# A helical minibinder against an antibiotic biosynthesis monooxygenase

The target, an antibiotic biosynthesis monooxygenase from Ktedonobacteria: MMQRNDNEVTEDKVTLPPVVLINVFEVPIEKGSAFVEWWKQSSEALKKEAGFIDAKLHRSLQPGARFQFINIAHWETAESLELARTKNQEVLQSLTPGRGTPALYEITAQY

The starting binder, 64 residues long: MPDFAALYAAVKTREQLEALRDELRRTFRSYKARAAAGGRFSPEDEENLRQAQRFTFLLYEKLQ

Folding the sequences together gives this model.
């Protein structure tokens, strides 16, 4: 009886779906532009790190929203995110004009 | 695989927190090596990786 061999042409992709970092930011309305610039500078450092996939900063369309901005980022693993943030602490410790509330998610369904 | 939930619940000192971080990093290195070698992951492996992801994030929050 022949077993299928792991040396077949199709290679197993051995990762779970990427992890999703969602960070909601309370930012005073008058500090929105400064916050976007802070985010861009931080992202320049982070986008170079192993395991970074993408990041998008979203501005609320609602007047007076408590969370003026939401960042949604994809990383290969929670470890890659942890290593990247630890390596780049100096940039990430720069004064932010807002307060972030981060949480990590896995993709559980998509179309 | 280490019981990360039990280890996390038992952390009382910075030294224990850093030891747990190092154990999590070893777990990720093991998975990365298996992936690089073309290994397949069982459902148990996927759940173990999910737990490692969860506690890596929770640990980072404690380190802040």
């Amino acid at each position: 009886m022949m077993q299928r061999n792991d040396n077949e042409v199709t290679e197993d992709k051995v990762t779970l779906p990427p992890v999703v970092l969602i960070n909601v930011f309370e930012v005073p309305i008058e500090k929105g532009s400064a916050f976007v610039e802070w985010w861009k500078q931080s992202s320049e450092a982070l986008k170079k790190e192993a395991g970074f996939i993408d990041a998008k900063l979203h501005r609320s369309l609602q007047p007076g929203a408590r969370f003026q901005f939401i960042n949604i980022a994809h990383w290969e693993t929670a470890e890659s995110l942890e290593l990247a943030r630890t390596k780049n602490q100096e940039v990430l410790q720069s004064l932010t004009p807002g307060r972030g509330t981060p949480a990590l998610y896995e993709i559980t369904a998509q179309y | 695989m280490p019981d990360f939930a039990a280890l996390y619940a038992a952390v009382k000192t910075r030294e224990q927190l850093e030891a747990l971080r190092d154990e999590l990093r070893r777990t990720f290195r093991s998975y990365k090596a298996r992936a690089a070698a073309g290994g397949r992951f069982s459902p148990e492996d996927e759940e173990n990786l999910r737990q490692a992801q969860r506690f890596t994030f929770l640990l980072y929050e404690k380190l802040q």

The site has a helical side, where target Glu79, Glu82 and Arg85 offer charged partners, and a largely nonpolar strand surface around target Leu21, Pro102, Ala103 and Leu104. Nearby, a target loop presents Leu16. The binder docks with its second and third helices. Residues belong to the binder unless marked as the target's.

Every structure and binding outcome here comes from computation, and none is measured.

## The two docking helices

The first design combines p.Leu49Ala, p.Gln53Lys and p.Phe57Leu, and scores below the start. Originally, Leu49 touches target Leu16, Gln53 hydrogen-bonds to the backbone of target Ala78, and Phe57 covers the strand surface. The variant has no reliable pose, so the damage cannot be apportioned.

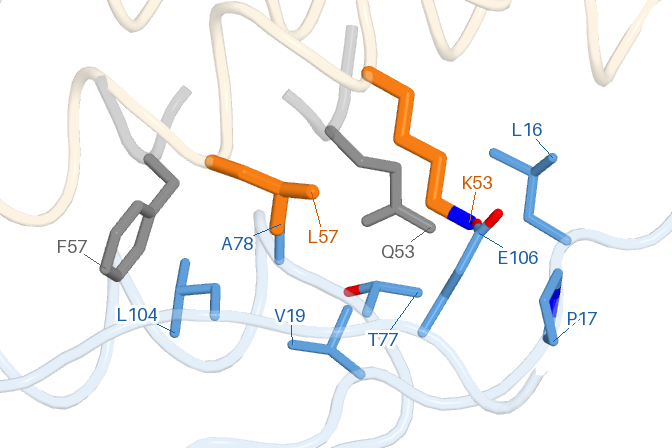
The p.Phe57Leu and p.Gln53Lys substitutions near target Ala78 and Leu104, with old side chains gray, new ones orange and target residues blue. The close-ups each come from a single predicted structure, whose polar contacts are dashed; some don't hold up in repeat predictions, and the text doesn't count them.

With p.Arg21Leu and p.Arg25Ala, computed binding goes down. Arg21 only grazes target Glu82, while Arg25 forms a salt bridge with it and rests against target Leu83. Neither replacement offers the carboxylate a polar partner, which may be why no convincing pose emerges.

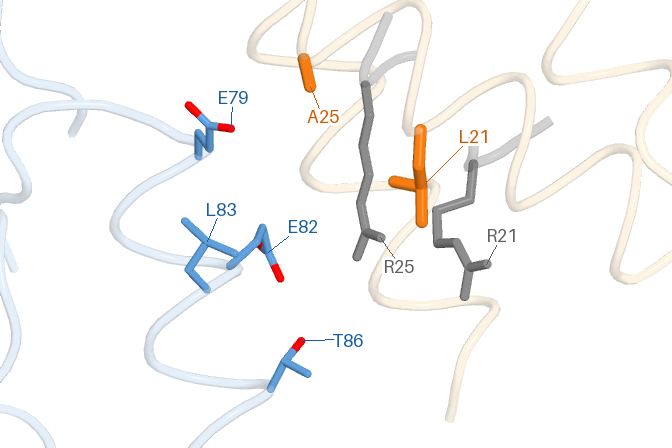
The p.Arg25Ala and p.Arg21Leu substitutions beside target Glu79, Glu82 and Leu83.

On its own, p.Arg25His scores far above the start and becomes the best design so far. Histidine trades the salt bridge for a hydrogen bond to target Glu82 and lies against target Glu79. A compact polar ring apparently fits here better than a long, flexible cation.

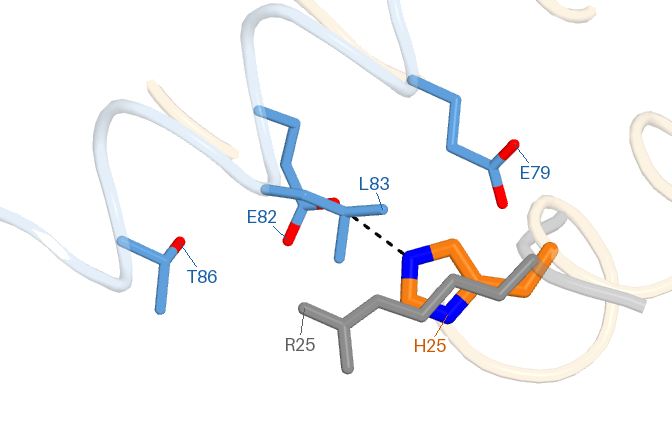
The p.Arg25His substitution with target Glu79, Glu82 and Leu83.

## The connecting loop and its flanking helices

Adding p.Gly39Lys, p.Phe41Tyr and p.Phe57Met to the His25 design sends computed binding sharply down. Gly39 skims target Val14 and Phe41 sits on target Leu16, but neither replacement holds a contact. The binder shifts, and Met57 leaves the pocket around target Leu21 and Leu81 for target Val19 and Leu104 through Glu106.

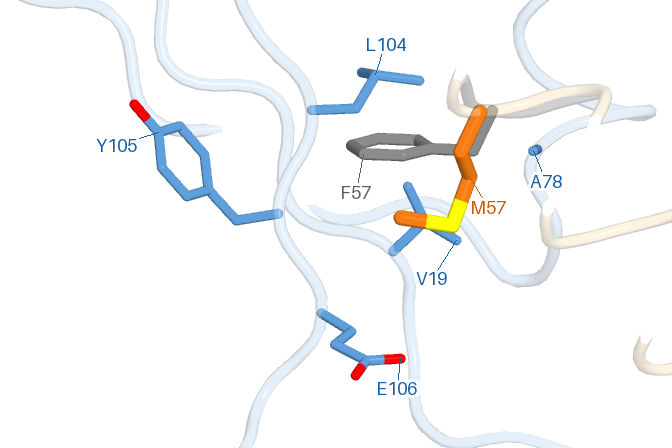
The p.Phe57Met substitution near target Val19, Leu104 and Tyr105, with the old binder laid onto the new pose.

A design carrying p.Ala9Asp, p.Phe28Ile and p.Glu46Trp scores above the best design so far, and all three are carried forward. Position 9 stays off the interface, and Ile28 keeps the phenylalanine's contacts with target Thr77 and Glu79. Trp46 reaches target Pro17, where glutamate had no stable contact. Meanwhile, Arg29 takes over from Lys32 in pairing with target Glu79. An indole against proline is a plausible gain, though no substitution is isolated here.

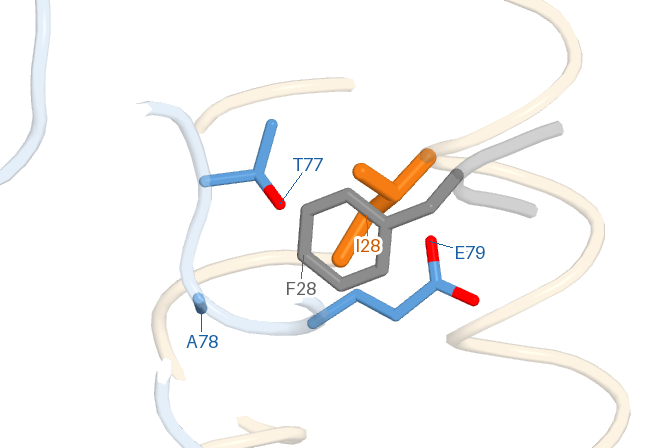
The p.Phe28Ile substitution beside target Thr77, Ala78 and Glu79.

Next come p.Lys32Asn and p.Phe41Glu, and computed binding drops steeply. In the best design so far, both original residues lean on target Leu16, and Lys32 also pairs with target Glu76. The variant finds no dependable pose. Asparagine probably lacks the reach and charge, while glutamate is a poor neighbour for leucine.

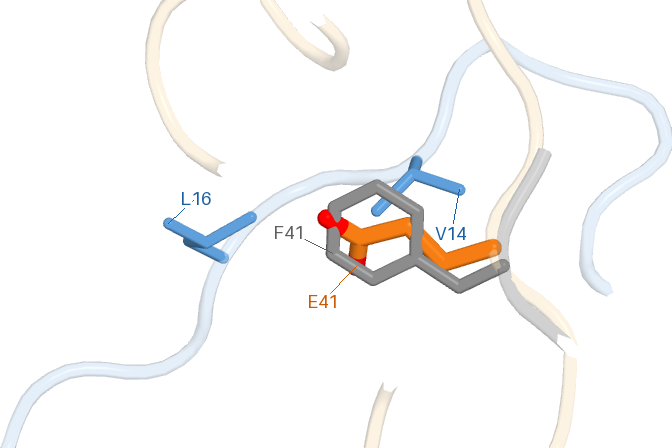
The p.Phe41Glu substitution near target Val14 and Leu16, with the variant laid onto the earlier design's pose.

## The strand pocket

Pairing p.Phe41Val with p.Phe57Met scores far below the best design so far. Valine loses hold of target Leu16. Methionine keeps target Leu81 and Leu104 and picks up Ala78, but gives up target Leu21, Pro102 and Ala103. The pose moves, as it does in the earlier design that changes both phenylalanines.

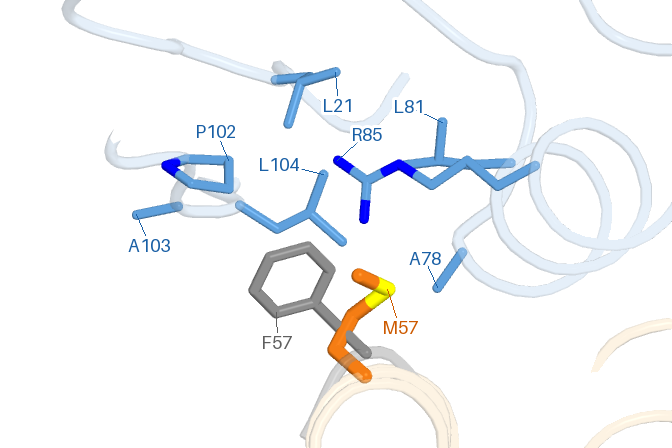
The p.Phe57Met substitution among target Leu21, Leu81, Pro102 and Leu104.

With p.Phe57Leu alone, computed binding goes down by a wide margin. Of the pocket residues that phenylalanine touches, leucine retains only target Leu104, and the salt bridge from Glu61 to target Arg85 also disappears. Being hydrophobic is evidently not enough: the pocket seems to need the length and flat face of the ring.

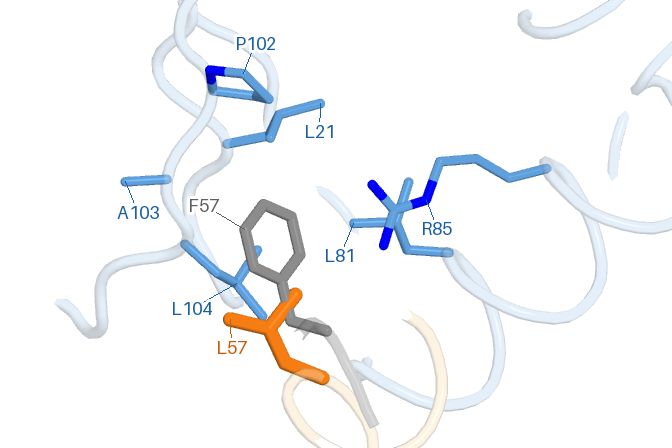
The p.Phe57Leu substitution facing target Leu21, Leu81, Pro102, Ala103 and Leu104.

## The target loop and the neighbouring helical face

The single substitution p.Ala35Leu scores below the best design so far. Alanine touches target Leu16, and leucine extends that contact to target Val14 and Thr15, while Arg21 loses target Glu82. More contact does not help here, perhaps because the extra bulk disturbs how the helix sits.

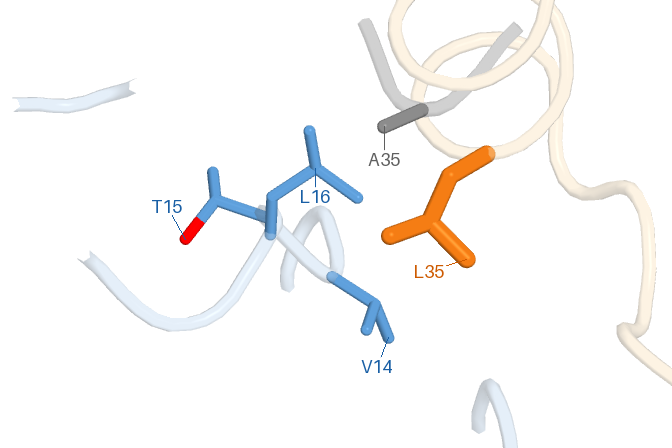
The p.Ala35Leu substitution against target Val14, Thr15 and Leu16.

Computed binding falls heavily with p.Ala35Gln and p.Arg50Gln. Gln35 hydrogen-bonds to the target backbone from Val14 to Leu16, whereas Gln50 still touches target Glu106 but cannot keep the arginine's salt bridge. The lost charge pair, crowding at position 35, or both may outweigh the new bonds.

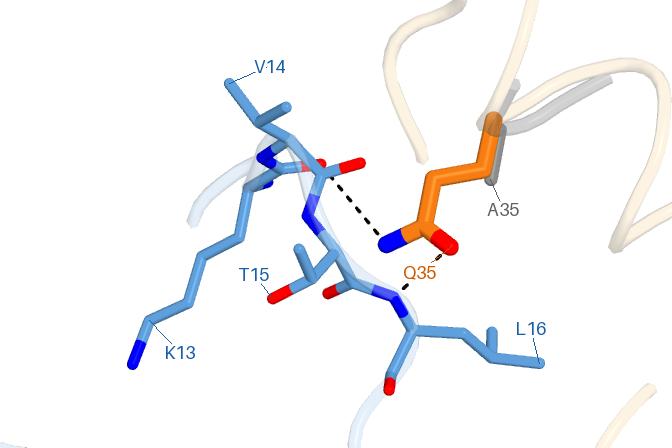
The p.Ala35Gln substitution alongside target Lys13 through Leu16.

Together, p.Arg21Tyr and p.Phe57Leu score far below the best design so far. Arginine's contact with target Glu82 and phenylalanine's seat in the pocket give way to an uncertain pose. Since Leu57 is very costly by itself, this says little about tyrosine.

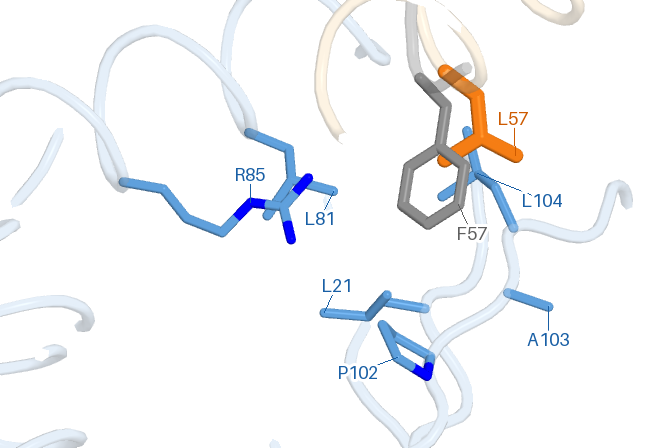
The p.Phe57Leu substitution near target Leu21, Leu81 and Leu104, with the variant laid onto the earlier design's pose.

Introducing p.His25Gln and p.Lys32Gln takes computed binding a long way down. Gln25 stays against target Glu79 but lacks the hydrogen bond to target Glu82. Gln32 keeps target Leu16 and adds Thr77, without the salt bridge to target Glu76. The packing at these positions largely survives, so the missing polar interactions are the likelier cause.

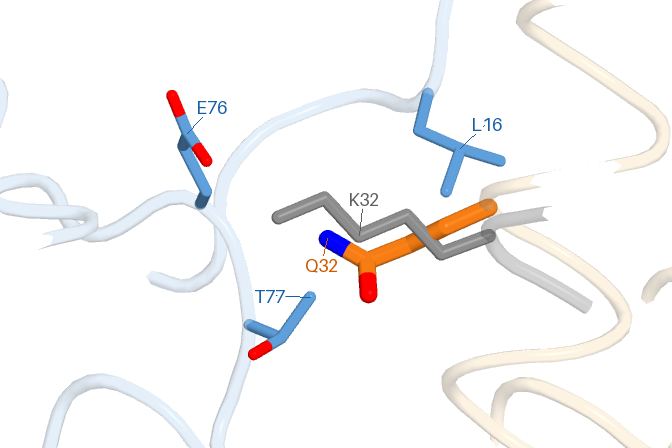
The p.Lys32Gln substitution with target Leu16, Glu76 and Thr77.

The design with p.Lys32Arg and p.Phe41Thr lands below the best design so far. Arginine preserves the salt bridge to target Glu76, but packs against target Thr77 instead of Leu16, which Thr41 only brushes. Keeping the charge seems insufficient when that leucine loses cover.

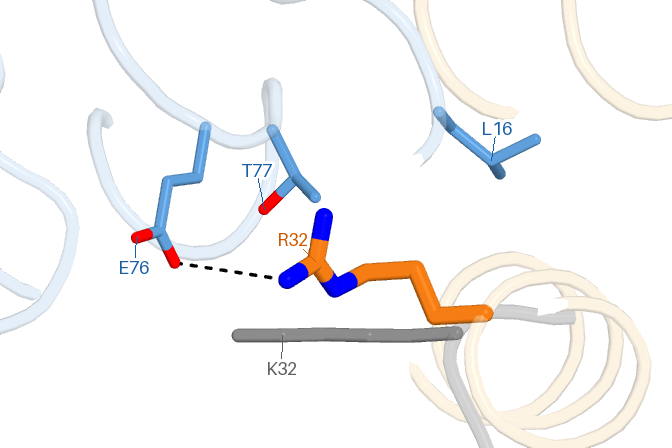
The p.Lys32Arg substitution with target Leu16, Glu76 and Thr77.

For p.Ile28Val, p.Tyr31Trp and p.Gln53His, computed binding goes down markedly. Beforehand, Ile28 lies on target Thr77 and Glu79, Tyr31 has no lasting contact, and Gln53 bonds to the backbone of target Ala78. Histidine might miss that bond, but without a trustworthy pose the cause stays open.

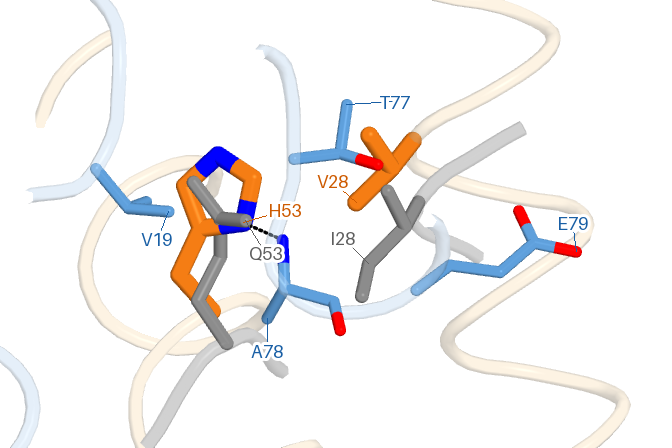
The p.Gln53His and p.Ile28Val substitutions around target Thr77, Ala78 and Glu79.

Combining p.Lys32Leu and p.Phe41Tyr scores far below the best design so far. Both new residues still touch target Leu16, and Leu32 adds target Thr77, but the salt bridge to target Glu76 is gone. That fits a need for positive charge at position 32, although the tyrosine hydroxyl could also cost something.

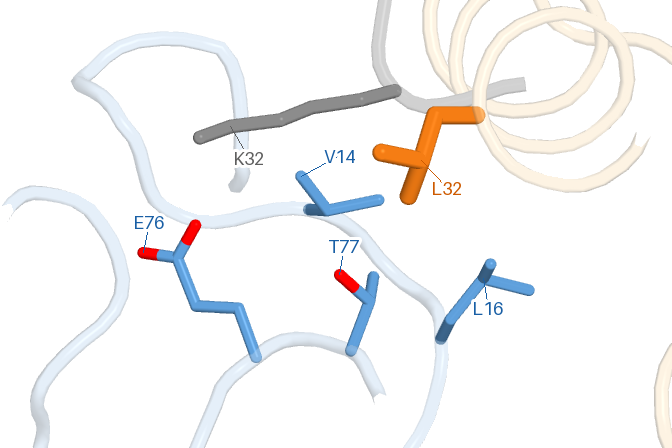
The p.Lys32Leu substitution near target Val14, Leu16, Glu76 and Thr77.

## The interface edge and the binder's outer surface

With p.Lys12Glu and p.Glu61Thr, computed binding goes up, and both enter the best design so far. Position 12 is off the interface before and after, and Thr61 gives up the glutamate's salt bridge to target Arg85. Elsewhere, Tyr60 gains a hydrogen bond to that arginine, and Arg21 gains a salt bridge to target Glu82. The benefit may be indirect, and cannot be assigned to either substitution.

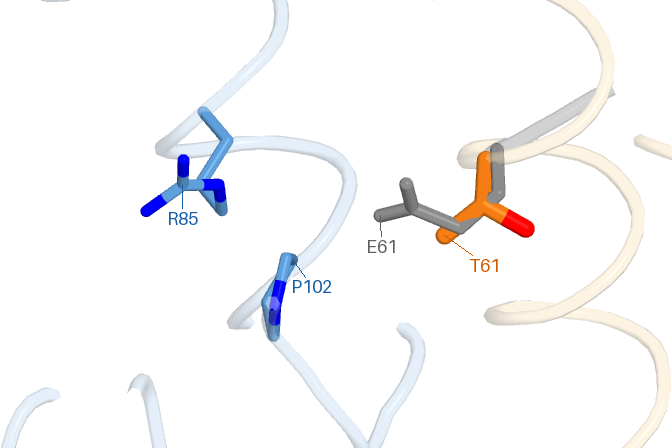
The p.Glu61Thr substitution near target Arg85 and Pro102.

Reverting position 9 with p.Asp9Ala scores about level with the best design so far, so Asp9 stays. Neither residue engages the target. This suggests that the earlier three-substitution gain owes more to Ile28, Trp46 or both.

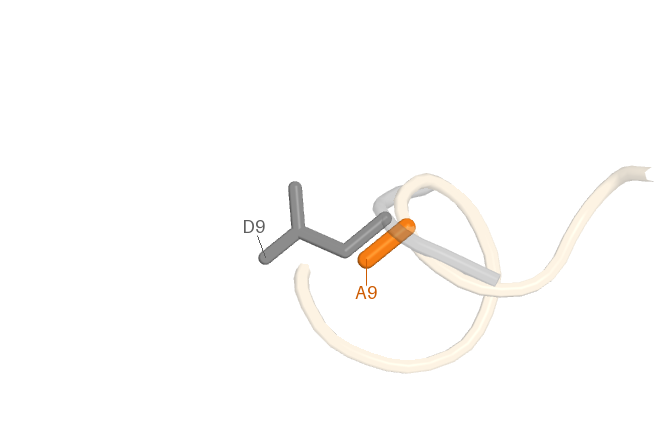
The p.Asp9Ala substitution, with no target residue close enough to be drawn.

## What the target wants

The best design overall carries p.Ala9Asp, p.Lys12Glu, p.Arg25His, p.Phe28Ile, p.Glu46Trp and p.Glu61Thr. It scores far above the start, with a confidently predicted interface.

Its sequence: MPDFAALYDAVETREQLEALRDELHRTIRSYKARAAAGGRFSPEDWENLRQAQRFTFLLYTKLQ

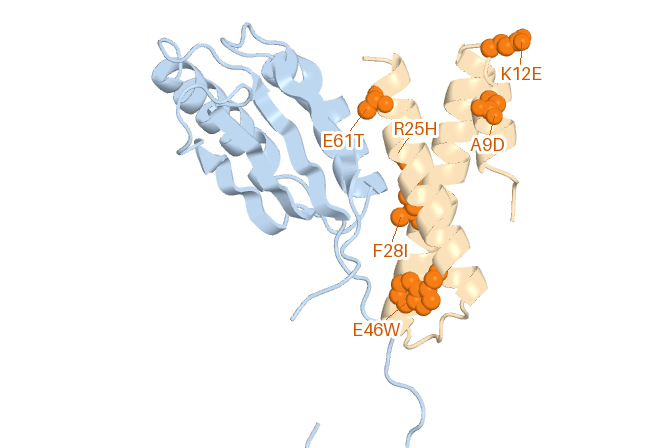
The final complex, with the target pale blue, the binder pale orange and side chains that differ from the start as orange spheres.

The predictions favor phenylalanine at position 57, filling the pocket of target Leu21, Leu81, Pro102, Ala103 and Leu104, and histidine at 25, hydrogen-bonding to target Glu82. These have the clearest support from single substitutions.

Around target Leu16, they favor nonpolar cover from Phe41, Trp46 and Leu49, a small residue at 35, and lysine at 32, which also pairs with target Glu76. Apart from position 35, this evidence comes from combined substitutions.

The modelled interface also uses Arg21, Arg29 and Arg50 against target Glu82, Glu79 and Glu106, respectively. Ile28 packs against target Thr77, Gln53 bonds to the backbone of target Ala78, and Tyr60 bonds to target Arg85. Not every charge pair is needed, as the one from Glu61 proves dispensable.

The predictions argue against leucine or methionine at 57, bulk at 35, a neutral residue at 32, and small or polar replacements at 41.